The surface this nanobody covered on its target, an MmcQ/YjbR family DNA-binding protein from Alphaproteobacteria, was a patchwork of strands, loops and helix, with aromatic side chains set among charged ones. Every structure and outcome here was computed by prediction, and none was measured in an assay.

Target sequence: MVTEGAFRTAVLSLPHVTEAPHFDRLAYRRRIIFASLAADGASANLLLPAQRQLELIARFPQALQRVANKWGSRGWTSVNLKAVELGDIEYLLKIAFEHAA

Starting nanobody: QVQLVESGGGSVQAGGSLRLSCAASGVLSGIDIMGWFRQAPGKQREFVAAINLDDGKTYYADSVKGRFTITRDNAKNTMYLQMDSLKPEDTAVYYCNAAQYYPDRYSVSYWGQGTQVTVSS

Numbering runs sequentially along each chain and follows no antibody scheme. In the starting model, the target's loop residue F23 lay against the binder's I33, F37, F47, A50, A99 and Y101. The binder's CDR3 made backbone hydrogen bonds to the target's H22 and W76, and its Y102 rested on the target's V67, W71 and W76. Each mutant was made from the best design so far, called the reference, and compared with it.

The short version for A to I at position 99 was a prediction of far worse binding. The binder's A99, in CDR3, had rested on the target's F23, and with isoleucine the complex could not be modelled reliably. A larger, branched side chain probably had no room there.

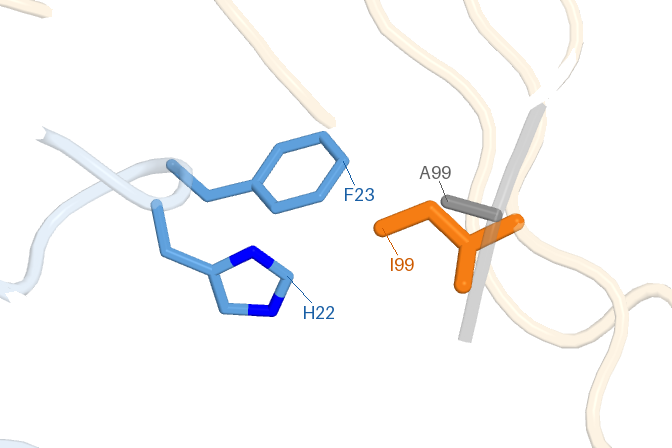
A to I at position 99, overlaid on the reference pose near the target's H22 and F23, with the old side chain gray, the new one orange and target residues blue. Here and below, any dashes link polar atoms that lie close in one sampled model; the discussion ignores those that don't recur across predictions.

N to S at position 97 in the binder greatly weakened predicted binding. This CDR3 asparagine had only grazed the target's F23, yet serine left no dependable pose. So faint a contact did not explain the loss, and the asparagine may have supported the loop's shape.

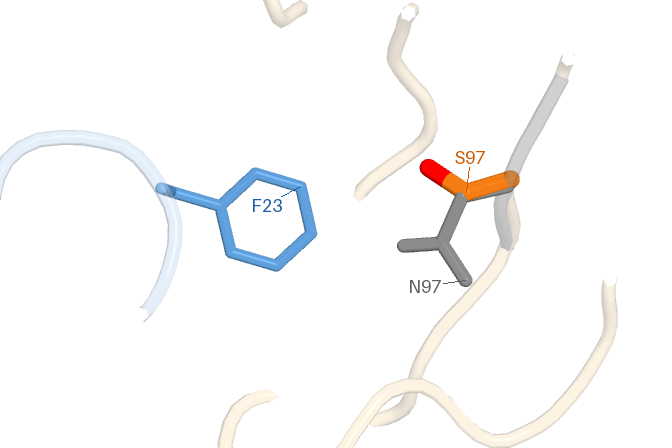
N to S at position 97, overlaid on the reference pose beside the target's F23.

The mutant carrying G to M at position 30, N to T at position 97 and Y to W at position 101 fell far below the reference in predicted binding. The binder's G30, in CDR1, had made no lasting contact, whereas its Y101 had touched the target's F23, D24 and R25 and hydrogen-bonded to D24. No trustworthy pose emerged, and the mutations' effects could not be separated.

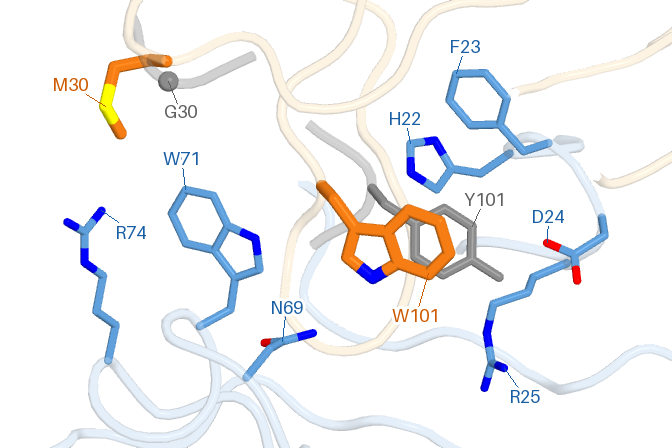
Y to W at position 101 and G to M at position 30, overlaid on the reference pose near the target's H22 to R25 and W71.

Next came Y to H at position 59, R to E at position 105 and Y to D at position 106, which together helped predicted binding. In CDR2, H59 kept the tyrosine's packing on the target's D24 and added a hydrogen bond to it. In CDR3, R105 had lain against the target's I32, while E105 formed a salt bridge with the target's R31, a natural partner for an acid. Position 106 had no stable contact before or after, and the binder's P103 gained packing on the target's W76. No mutation could be credited alone, and all three entered the reference.

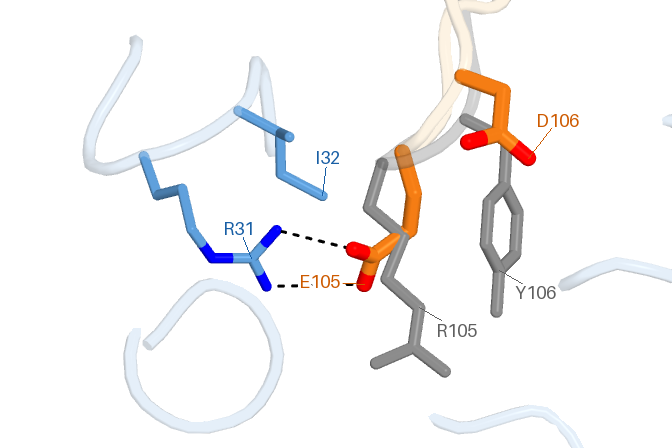
R to E at position 105 and Y to D at position 106, with the target's R31 and I32.

With Y to T at position 102, predicted affinity worsened sharply. The binder's tyrosine had spread across the target's V67, W71 and W76, and the mutant had no reliable pose. Threonine was probably too short to cover that hydrophobic patch.

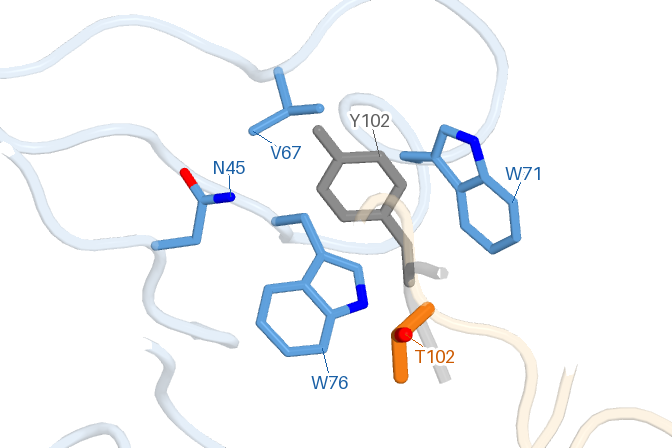
Y to T at position 102, with the target's N45, V67, W71 and W76.

For D to G at position 32, D to P at position 54 and H to F at position 59, the forecast was far worse binding. The binder's D32, in CDR1, had hydrogen-bonded to the target's W71, and its H59 to the target's D24. Its D54, in CDR2, had just brushed the target's N69, K70 and W71. Neither glycine nor phenylalanine has a side chain that can make such bonds, and proline constrains the backbone, so any of these might have cost the mutant its credible pose.

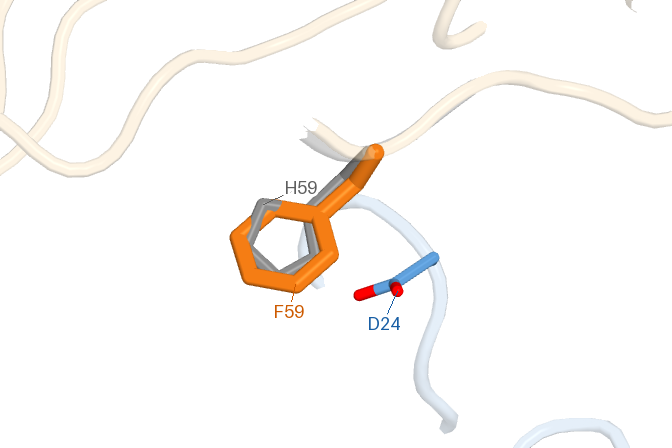
H to F at position 59, overlaid on the reference pose beside the target's D24.

Y to W at position 101, on its own, weakened predicted binding. Tryptophan kept the backbone bond to the target's H22 and the packing on F23 and R25, but lost the hydrogen bond to D24. The binder's Y102 gained contact with the target's N45, while its Q100 lost a backbone bond to H22 and its P103 let go of W76. The bulkier ring seemed to have nudged CDR3 out of place.

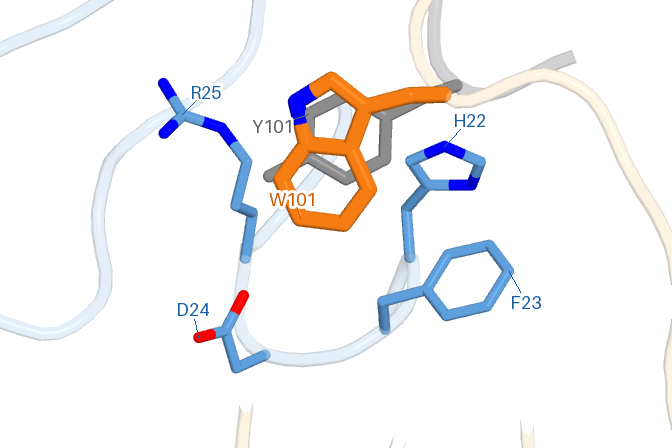
Y to W at position 101, with the target's H22, F23, D24 and R25.

The binder carrying Y to N at position 101 was predicted to underperform the reference by a wide margin, and could not be placed with confidence. Asparagine is polar but short, and probably could neither cover the target's F23 and R25 nor reach D24.

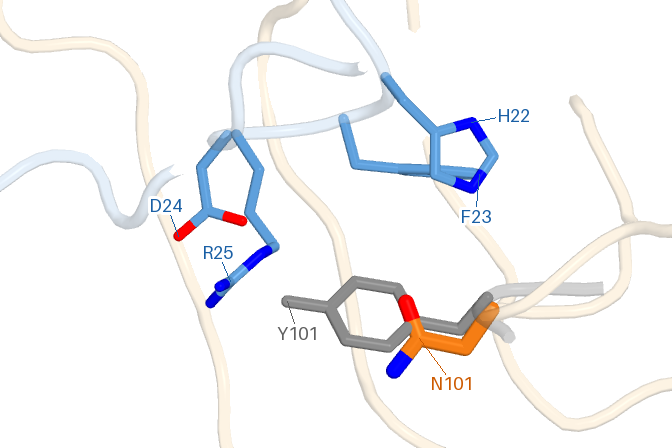
Y to N at position 101, with the target's H22, F23, D24 and R25.

Then there were I to V at position 33, Y to L at position 101 and Y to W at position 102, which badly hurt predicted binding. The binder's I33, in CDR1, and Y101 had both lain against the target's F23, and Y102 had covered the patch around W71. The replacements were all hydrophobic but differently shaped, and without a dependable pose the blame could not be divided.

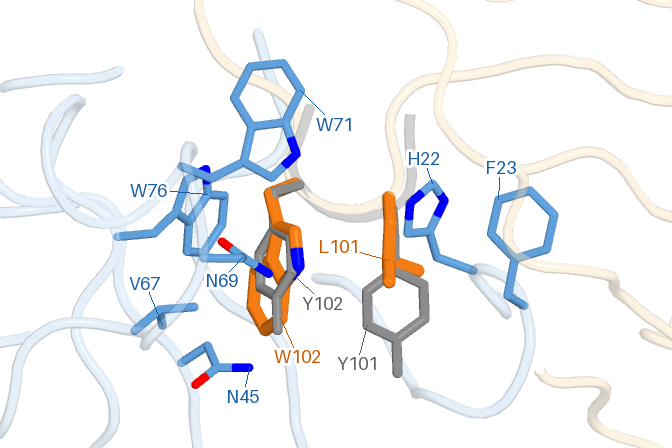
Y to W at position 102 and Y to L at position 101, near the target's F23, V67, W71 and W76.

Y to Q at position 101 lowered predicted affinity. Glutamine held the backbone bond to the target's H22 but gave up the side-chain contacts with F23, D24 and R25. The binder's Y102 gained a hydrogen bond to the target's N45 and left V67, while P103 lost its hold on W76. A flexible amide apparently could not seat the loop as tyrosine had.

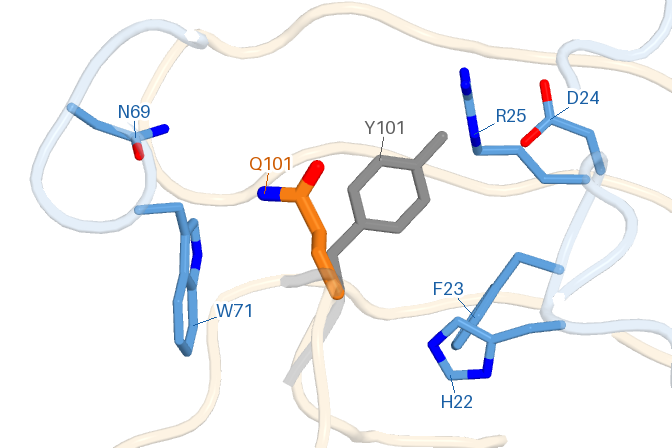
Y to Q at position 101, with target residues including H22, F23, D24 and R25.

In short, A to G at position 99 was expected to bind far better. The alanine's packing on the target's F23 disappeared and glycine made no lasting contact, so the contacts did not explain the gain. Taken with the isoleucine result, it suggested a cramped site where even a methyl group was a burden, or a backbone that benefited from glycine's freedom. G99 was carried into the reference.

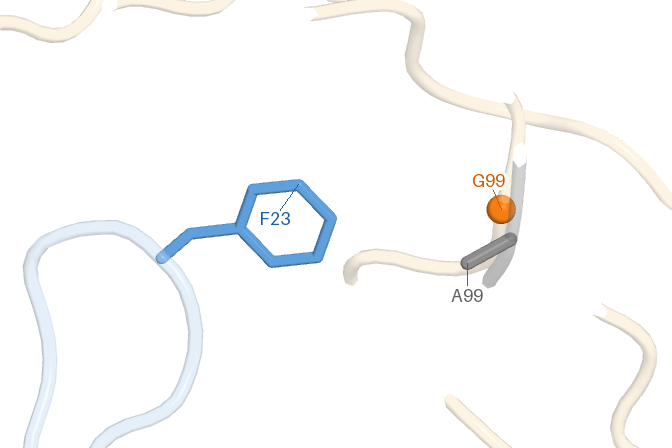
A to G at position 99, beside the target's F23.

Y to R at position 102 in the binder severely weakened modelled binding, leaving no credible pose. Arginine had the length that threonine lacked, but it brought a charge to the target's V67, W71 and W76, which probably preferred a broad, uncharged partner.

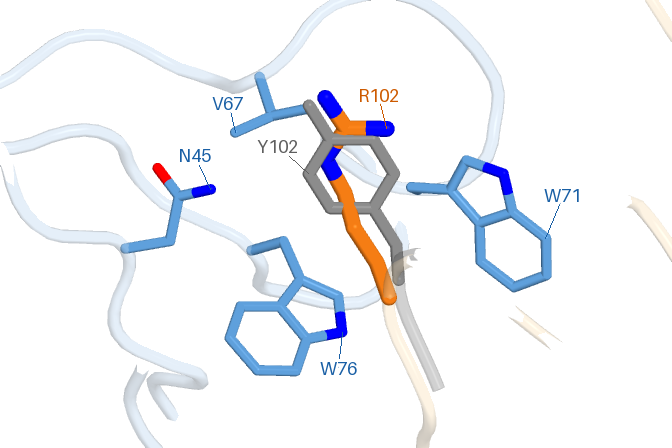
Y to R at position 102, with the target's N45, V67, W71 and W76.

The mutant with Q to N at position 100 outperformed the reference in predicted binding. Both CDR3 residues made the same backbone hydrogen bond to the target's H22. The differences lay elsewhere, as the binder's D54 gained a salt bridge with the target's K70 and its E105 gained packing on R31. The shorter amide may have let the binder settle more closely, and N100 joined the reference.

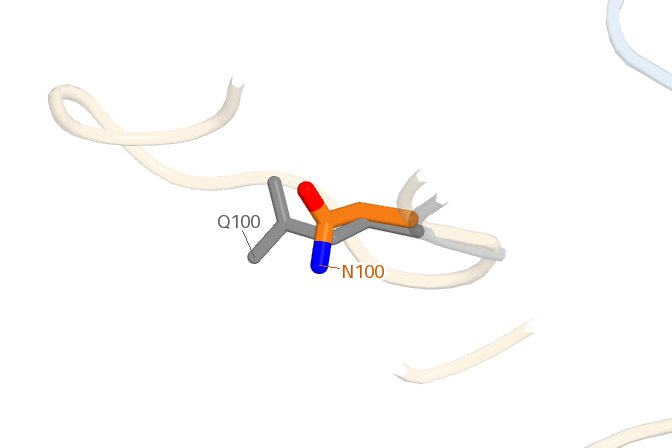
Q to N at position 100, with no target residue near enough to be drawn.

Turning to I to T at position 33, A to P at position 50 and D to L at position 104, the combination did great harm to predicted binding. The binder's T33 still met the target's F23, but P50, in CDR2, scarcely reached it where alanine had packed. In CDR3, L104 traded the aspartate's salt bridge with the target's R74 for packing on W71 and R74. The binder's Y102 gained a backbone bond to W76, while D54 lost packing on W71 and E105 on R31. The missing charge pair and the looser fit around F23 were both plausible causes.

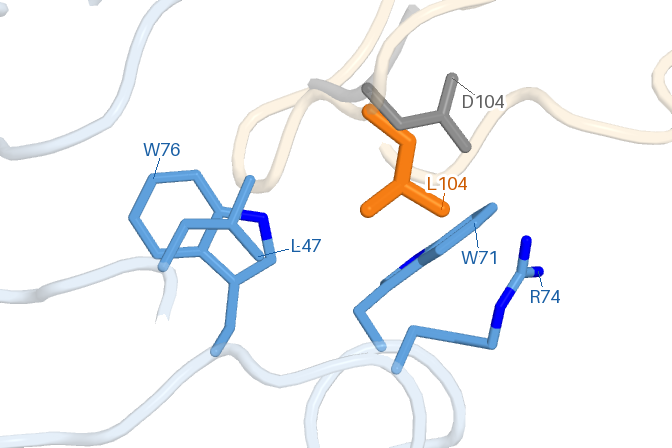
D to L at position 104, with the target's L47, W71, R74 and W76.

After Y to L at position 101 alone, computed affinity dropped steeply. Leucine retained the backbone bond to the target's H22 and packing on R25, but lost F23 and the hydrogen bond to D24. The binder's D54 also exchanged its salt bridge with the target's K70 for a hydrogen bond to N69. Hydrophobic bulk by itself did not appear to replace tyrosine.

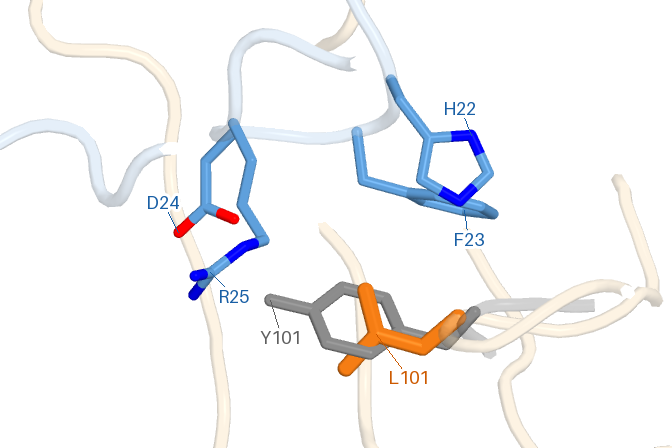
Y to L at position 101, with the target's H22, F23, D24 and R25.

The verdict on I to L at position 33 was likely worse binding. Leucine still lay against the target's F23, but the binder's A50 lost its own contact there, D54 came off the target's W71, and E105 lost packing on R31. Moving the branch point of the side chain may have been enough to shift the fit.

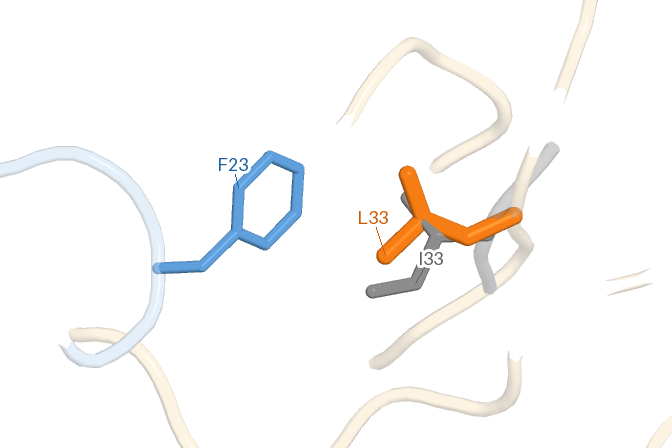
I to L at position 33 of the binder, beside the target's F23.

Y to L at position 102, D to F at position 104 and E to R at position 105 together weakened predicted binding greatly. The binder's L102 still covered the target's V67, W71 and W76. F104 packed on W71 but gave up the salt bridge with R74, and R105 put a positive charge near the target's R31, where glutamate had paired with it. The binder's D54 also lost W71. The spoiled charge pairs were a likely cause, though no mutation was isolated.

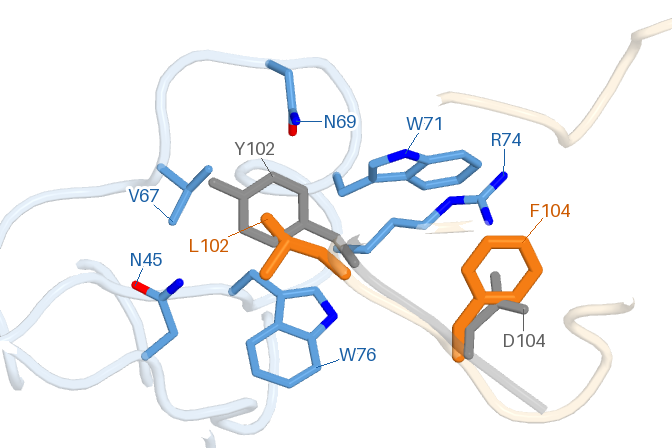
Y to L at position 102 and D to F at position 104, near the target's V67, W71, R74 and W76.

The binder with Y to H at position 101 trailed the reference badly in predicted binding and had no reliable pose. Histidine is aromatic and can form hydrogen bonds, but its smaller ring probably could not cover the target's F23 and R25 while reaching D24.

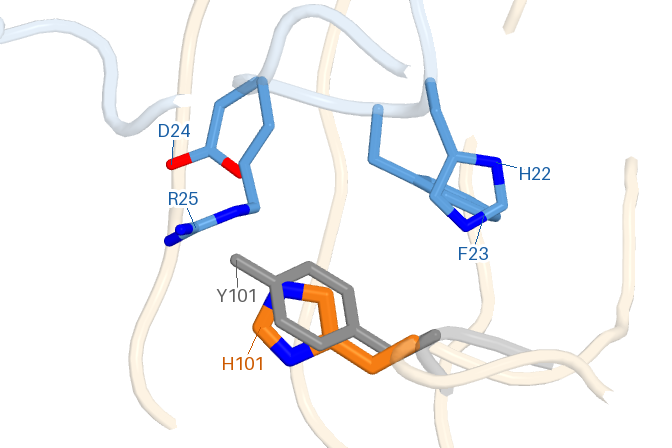
Y to H at position 101, with the target's H22, F23, D24 and R25.

As for N to Y at position 100, it hurt predicted binding. The backbone bond to the target's H22 survived, but the binder's D54 lost its salt bridge with K70 and E105 its packing on R31, the very contacts that had arrived with asparagine. Like glutamine, the larger tyrosine seemed to suit the loop less well.

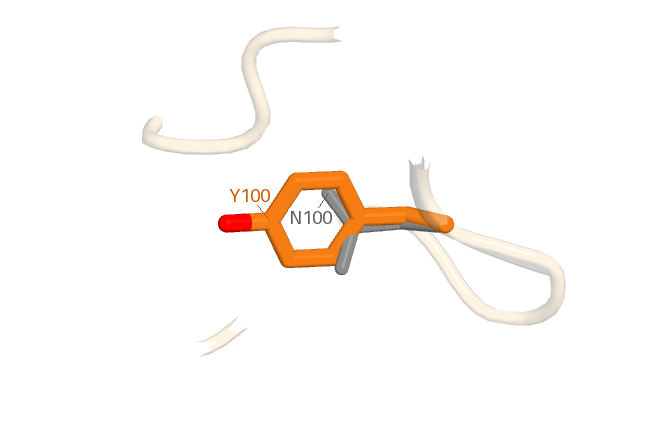
N to Y at position 100, with no target residue near enough to be drawn.

The best design overall carried H59, G99, N100, E105 and D106. It was predicted to bind far better than the starting nanobody, and its interface was modelled with confidence.

Final sequence: QVQLVESGGGSVQAGGSLRLSCAASGVLSGIDIMGWFRQAPGKQREFVAAINLDDGKTHYADSVKGRFTITRDNAKNTMYLQMDSLKPEDTAVYYCNAGNYYPDEDSVSYWGQGTQVTVSS

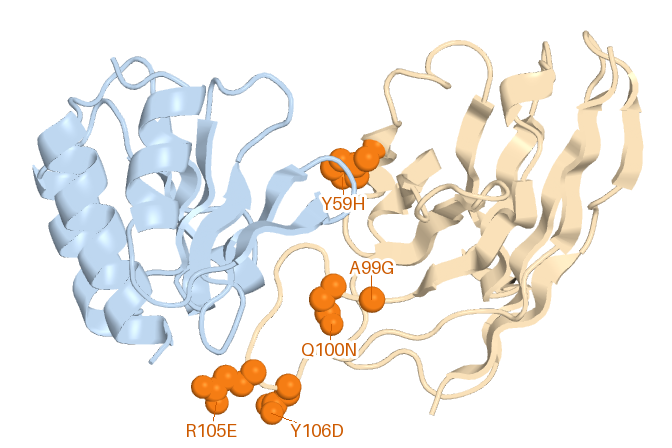
The whole final complex, with the target pale blue, the binder pale orange and side chains that differ from the start as orange spheres.

The predictions favored a close hydrophobic fit around the target's F23, supplied by the binder's I33, F37, F47, A50 and Y101. Tyrosine at 101 beat every replacement tried, probably because it combined a ring for the target's F23 and R25 with a hydroxyl for D24. The target's V67, W71 and W76 were best served by tyrosine at 102, with P103 alongside. Glycine at 99 and asparagine at 100 were preferred to larger residues, apparently for their effect on how CDR3 sat against the target.

Around that core, the favored design paired the binder's D54, D104 and E105 with the target's K70, R74 and R31, and hydrogen-bonded its H59 to D24 and its D32 to W71, although these binder positions were only ever mutated in groups. The predictions argued against bulk at 99 or 100, a short or charged side chain at 102, a positive charge facing the target's R31, and even mild-looking swaps at the binder's I33 and N97.